Mutating a minibinder against a DUF7684 domain-containing protein

Our target was a DUF7684 domain-containing protein from Pseudomonadota, modeled with this sequence: MPNPAEYLHLRPESPLPPVTAQAPYRAVAVIDAEVSWSWQVELSNWLVRSGCLYMMAWGLNCSSWDDSVDVANIEQFEPANIPEDKFVMTTWHADKPLSEAFWFSKNCASHPVVKLDRIVVIHIAAEAREKELLTAYREA

We began with this 87-residue minibinder: NKRSEEAYEKLSASNVVSVKALVFGDYFFTVYETESGSVFVEAAHKIPGIPPVWAELEDLYEVALELGYSEEEAKEIVKQVKELLKQ

A model of the two together, with the target as the first chain:
Amino acid sequence: MPNPAEYLHLRPESPLPPVTAQAPYRAVAVIDAEVSWSWQVELSNWLVRSGCLYMMAWGLNCSSWDDSVDVANIEQFEPANIPEDKFVMTTWHADKPLSEAFWFSKNCASHPVVKLDRIVVIHIAAEAREKELLTAYREA
Amino acid sequence: NKRSEEAYEKLSASNVVSVKALVFGDYFFTVYETESGSVFVEAAHKIPGIPPVWAELEDLYEVALELGYSEEEAKEIVKQVKELLKQ
Repeated sequence: MPNPAEYLHLRPESPLPPVTAQAPYRAVAVIDAEVSWSWQVELSNWLVRSGCLYMMAWGLNCSSWDDSVDVANIEQFEPANIPEDKFVMTTWHADKPLSEAFWFSKNCASHPVVKLDRIVVIHIAAEAREKELLTAYREA
Repeated sequence: NKRSEEAYEKLSASNVVSVKALVFGDYFFTVYETESGSVFVEAAHKIPGIPPVWAELEDLYEVALELGYSEEEAKEIVKQVKELLKQ
């Protein structure tokens, strides 16, 4: 059986959880709501600081989330000198069903130098949909 | 670019059974092996924001040349990918 995904619901514009030392992880960002740019930048920095090494964006303006996480990774280091074990892989999954992003996260999203055993569904939305999304993740 | 999109589309329609990776120069190369035996390679630049390039294994030499590798380097990349597949 695949490892169960963790679930984190984040309401747009709300305070982010504190950053704690945790094992590195893969994230599927399910963008169900529009957010301000400043909050998107804040969350992108939070992802990088909290140990995300692979971020897969799906939903509203998902390519812009790929860009903002890339910028967050660059801003920690000089662009040509990001350590290989701190490089954040990013993808966006436009014009495809959420099941494709979940499939990708399970089967393809491998970091070239760090083993990523955790996967977190980061659900950006007004309301949580934990059971629905975790069921969709398991069934993809 | 169309070749890259077509390679990804084929991979996404496949059952992936192995994922391995190597580093060569300025790129991470991720090697996907499918249940049917087809092999796909993703080349991701070490500078964030550069779009990755997807290729079928049979196109990898030409793709490596397009990424700016020498003929000798492109041959070595193909060799190392094939060696990964034997592991």

All the structures and binding effects that follow were predicted by computation, and none was measured.

For the first mutation, L11→F, predicted binding to the target was far lower. L11, in the binder's first helix, had only grazed target W103, and with phenylalanine the binder could not be placed reliably. Perhaps the ring was too bulky. The starting design remained our template, the best design so far and the basis for the next variant.

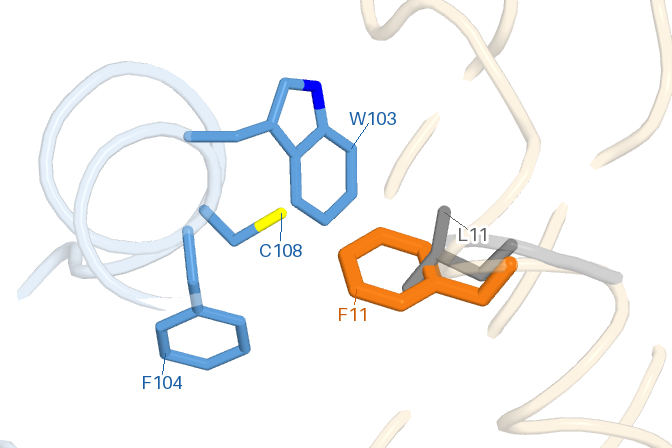
L11→F overlaid on the earlier pose near target W103, F104 and C108, with the old side chain gray, the new one orange and target residues blue. Dashes in these pictures mark polar contacts in a single prediction; the text goes by what most predictions agree on, which may be fewer bonds.

When Y8→L was modeled, the complex was greatly destabilized. Y8, on the same helix, had hydrogen-bonded to target E100 and rested against target F104. Leucine offered neither a hydroxyl nor a ring, which may be why no convincing binding mode emerged. We kept the tyrosine.

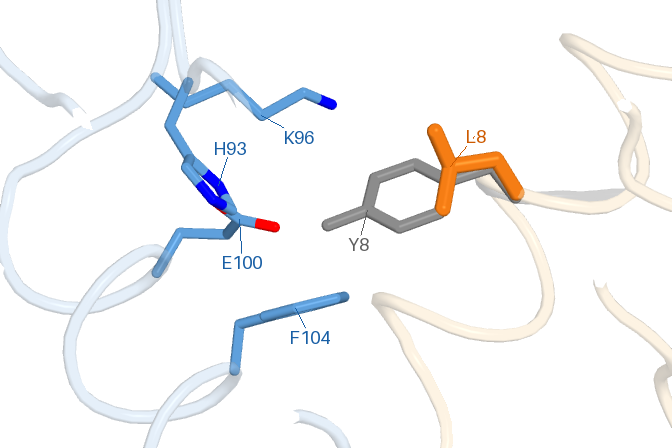
Y8→L overlaid on the earlier pose, with target H93, K96, E100 and F104.

Then came Y8→F, which sharply diminished predicted binding. Phenylalanine retained the ring that had met target F104, yet the binder's placement became uncertain. Since only the hydroxyl was removed, its hydrogen bond to target E100 probably mattered. The template stood.

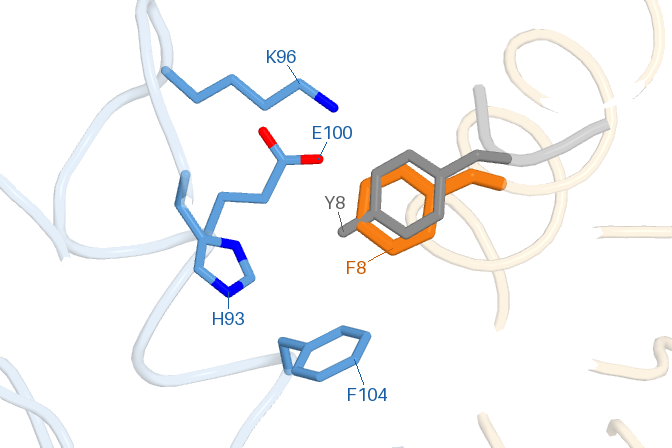
Y8→F beside target H93, K96, E100 and F104.

With F28→N, the predicted outcome was a large loss of affinity. From the binder's second strand, F28 had lain against target E84, F87 and P112. Small, polar asparagine presumably could not cover those loop residues. It gave no dependable complex and was dropped.

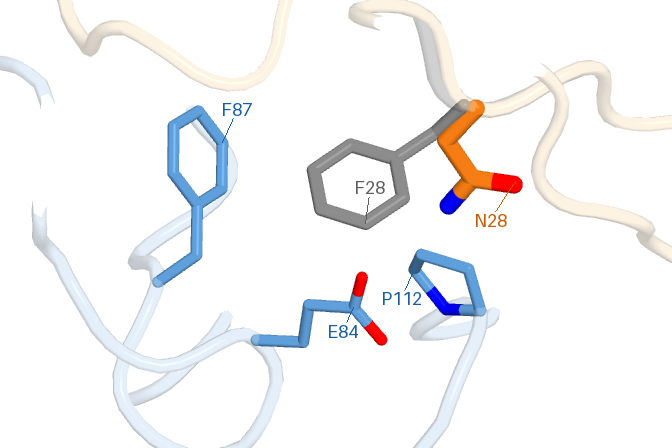
F28→N overlaid on the earlier pose, with target E84, F87 and P112.

The binder with K46→T fell far short of the template in predicted binding. K46, in a binder loop, had formed a salt bridge with target E84. Threonine, short and uncharged, could not replace that pairing, a likely reason this variant found no clear position on the target. Lysine stayed.

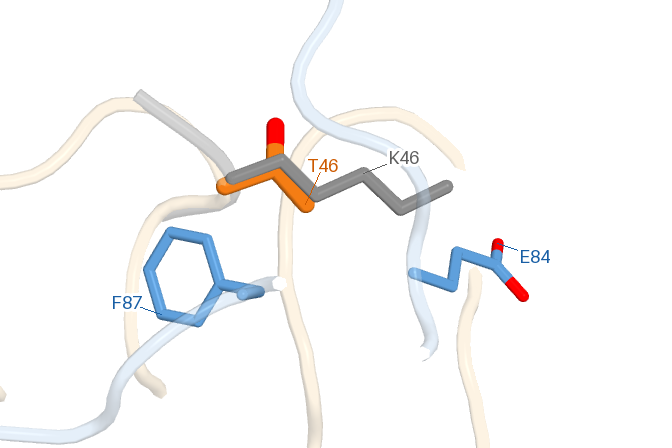
K46→T beside target E84 and F87.

For S12→Y, computed binding was far higher. Serine in the binder's first helix had touched target W103, whereas tyrosine lay against both W103 and E100. Its broad ring plausibly covered a part of the target helix that serine could not reach. This variant became the template.

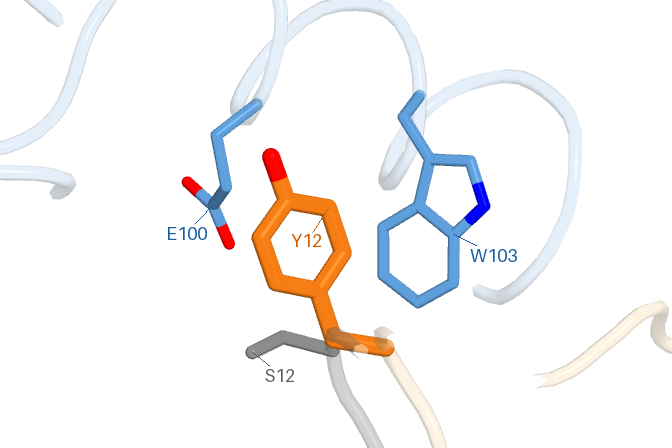
S12→Y with target E100 and W103.

When F28→K was modeled on that template, the complex was strongly destabilized. Phenylalanine had sat against target E84, F87 and P112, while lysine yielded no trustworthy arrangement. A positive charge near E84 might have sounded attractive, but both replacements suggested that this patch preferred a hydrophobic ring. We retained F28.

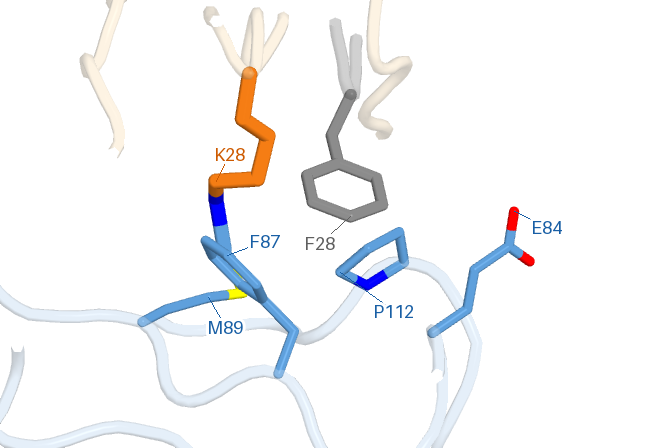
F28→K among target E84, F87, M89 and P112.

Next we examined L11→I, and predicted binding was diminished by it. Leucine had brushed target W103 and C108, while isoleucine settled against W103. Binder S14 and V16 gained backbone hydrogen bonds to target W103 and N107, respectively, but binder V19 lost its contact with target S110. The branched side chain may have shifted the fit, and new contacts did not guarantee a better design. Leucine stayed.

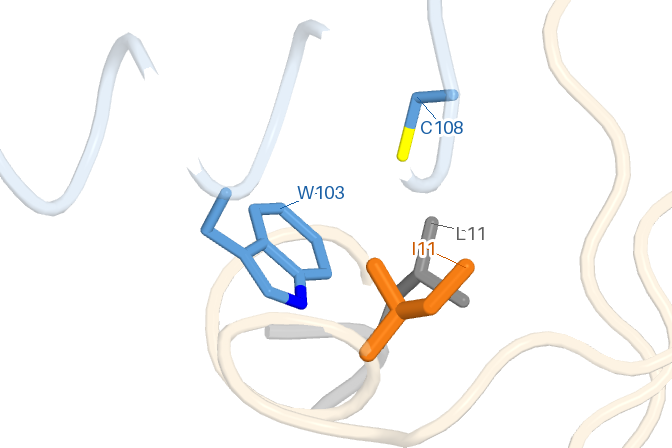
L11→I beside target W103 and C108.

For V53→I, the prediction was a gain of affinity. Neither residue, on the binder's fourth strand, made lasting contact with the target, so the contacts did not explain it. The extra carbon might have improved packing within the binder. I53 joined Y12 in the template.

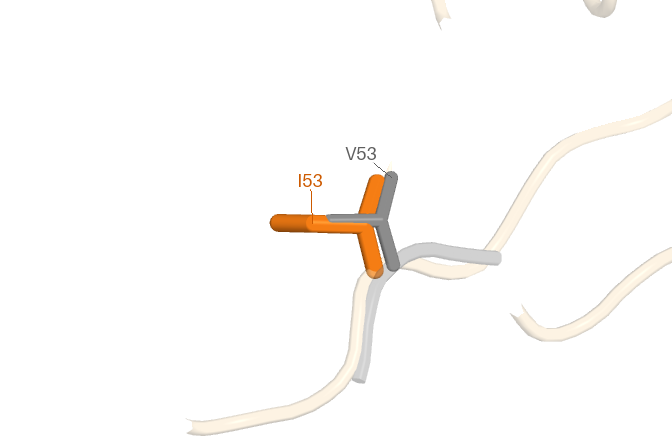
V53→I, with no target residue near enough to draw.

The binder with E42→M was predicted to outbind the template. Glutamate on the third strand had just reached target M89, and methionine lightly touched both M89 and target Y54. Removing a charge beside these largely nonpolar side chains may have made the surface easier to bury. We carried M42 forward.

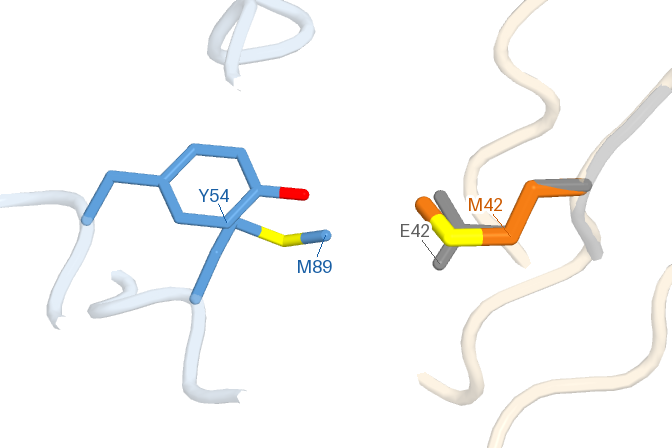
E42→M near target Y54 and M89.

For V16→I, predicted binding held about steady. Valine in this binder loop had leaned on target N107, and isoleucine reached target W103 as well. The added contact brought no clear benefit, so the template kept valine.

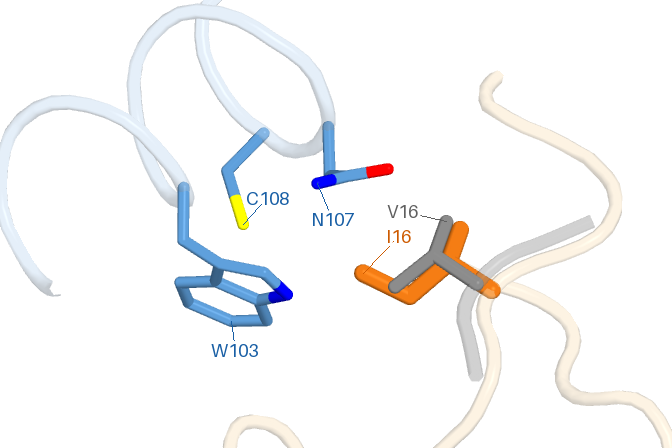
V16→I with target W103, N107 and C108.

When P51→K was modeled, the complex was essentially unaffected. Neither proline nor lysine at this binder loop position engaged the target consistently, which probably explained why such different chemistry was tolerated. The mutation was not kept.

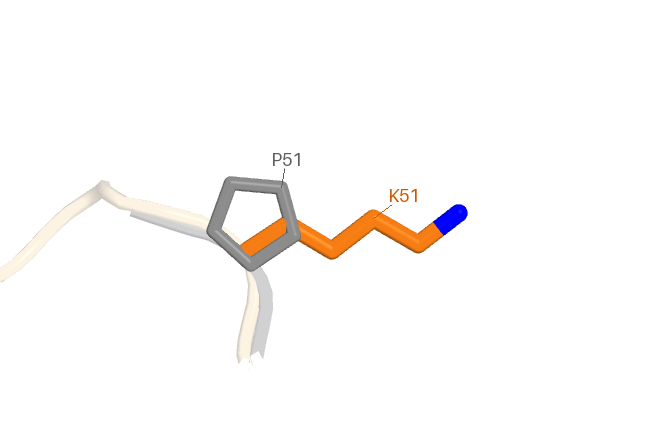
P51→K, with no target residue in drawing range.

We turned to H45→R, which left expected binding much the same. Histidine on the binder's third strand had only skimmed target F87, and arginine did likewise. Its length and charge apparently found no useful partner, and histidine remained.

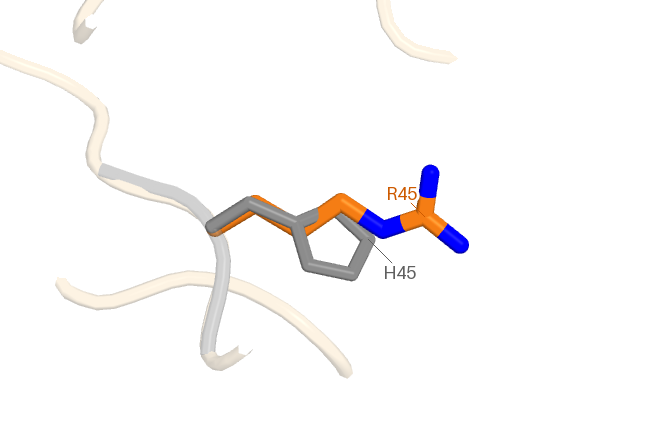
H45→R, with no target residue close enough to show.

With V23→S, the predicted outcome was little change in affinity. Valine on the binder's first strand had made glancing contact with target E84 and V113, and serine kept only the touch on E84. The contact with V113 thus seemed to count for little. The template was unchanged.

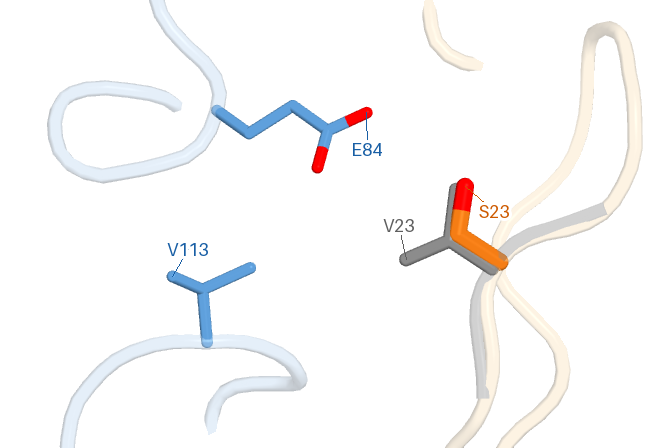
V23→S near target E84 and V113.

The binder with Y8→L, now alongside Y12, M42 and I53, was predicted to underperform the template badly. Tyrosine had hydrogen-bonded to target E100 and nestled against target W103 and F104, while leucine held no persistent contact. Binder Y12 picked up target F104, and binder V16 traded target N107 for W103, but these adjustments evidently did not compensate. Y8 stayed.

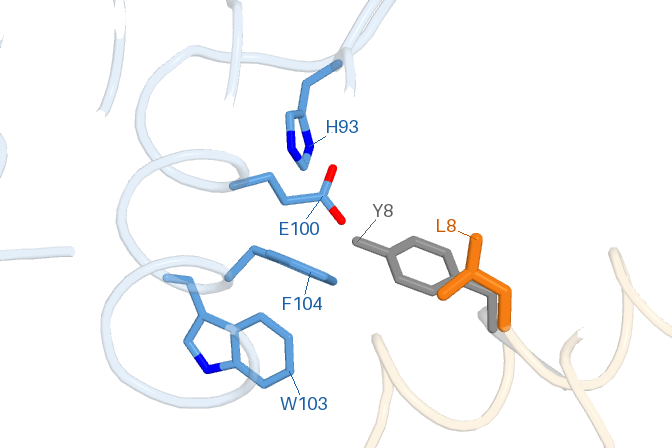
Y8→L among target H93, E100, W103 and F104.

For H45→F, computed binding was roughly level. Like histidine and arginine, phenylalanine made only faint contact with target F87. This third-strand position was probably too peripheral for the two rings to stack usefully, and we kept histidine.

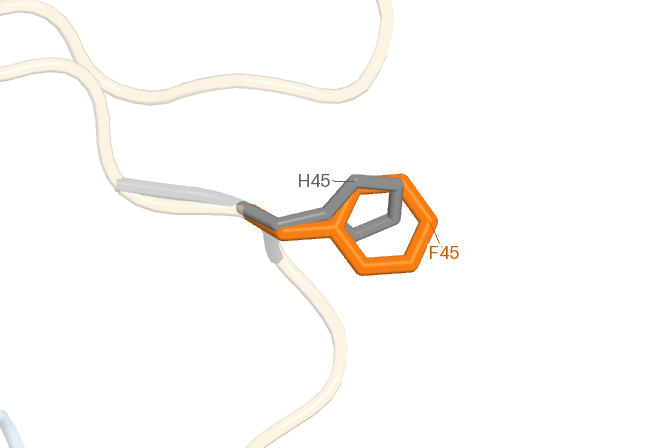
H45→F, with no target residue near enough to appear.

When Y12→W was modeled, the complex was about as stable as before. Tryptophan preserved tyrosine's contacts with target E100 and W103 and extended to target K96 and P97. One aromatic ring may already have supplied most of the benefit at this helix position. Tyrosine remained.

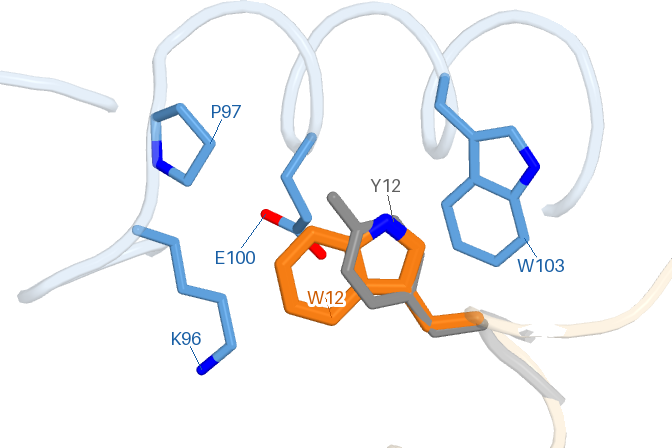
Y12→W with target K96, P97, E100 and W103.

So the best design overall carried S12→Y, E42→M and V53→I. It was predicted to bind far better than the starting design, and its interface was modeled with confidence.

Its sequence was: NKRSEEAYEKLYASNVVSVKALVFGDYFFTVYETESGSVFVMAAHKIPGIPPIWAELEDLYEVALELGYSEEEAKEIVKQVKELLKQ

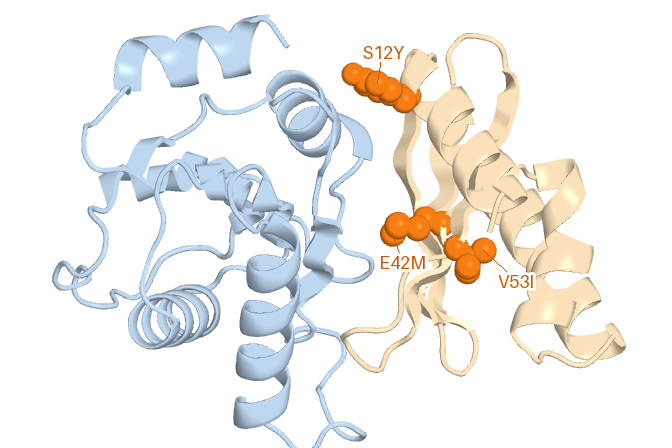
The whole final complex, with the target pale blue, the binder pale orange and side chains that differ from the start as orange spheres.

What, then, did this target want from a binder? Along the target helix bearing E100, W103 and F104, the predictions favored aromatic side chains: tyrosine at binder position 8, hydroxyl included, and tyrosine or tryptophan at 12. At the target's loops, they favored a hydrophobic ring at binder position 28, against E84, F87 and P112, and a long, positive side chain at 46 to pair with E84. Away from the main contacts, they preferred methionine to glutamate at 42 and isoleucine to valine at 53.

Other contacts in the final model were never tested by mutation. Binder E9 formed a salt bridge with target K96, and binder V19, A21 and W54 met target S110, P112 and F104, respectively. Binder Y32 hydrogen-bonded to the backbone of target C108. Binder P48 sat among target D70, I74, I82 and F87, while the backbone of its neighbor G49 hydrogen-bonded to D70.

The mutations tried at binder positions 16, 23, 45 and 51 made little difference, and extra contact alone was a poor guide. Above all, the predictions favored keeping the anchors intact, which meant avoiding leucine or phenylalanine at 8, phenylalanine or isoleucine in place of L11, a polar or charged residue at 28, and a short, neutral one at 46.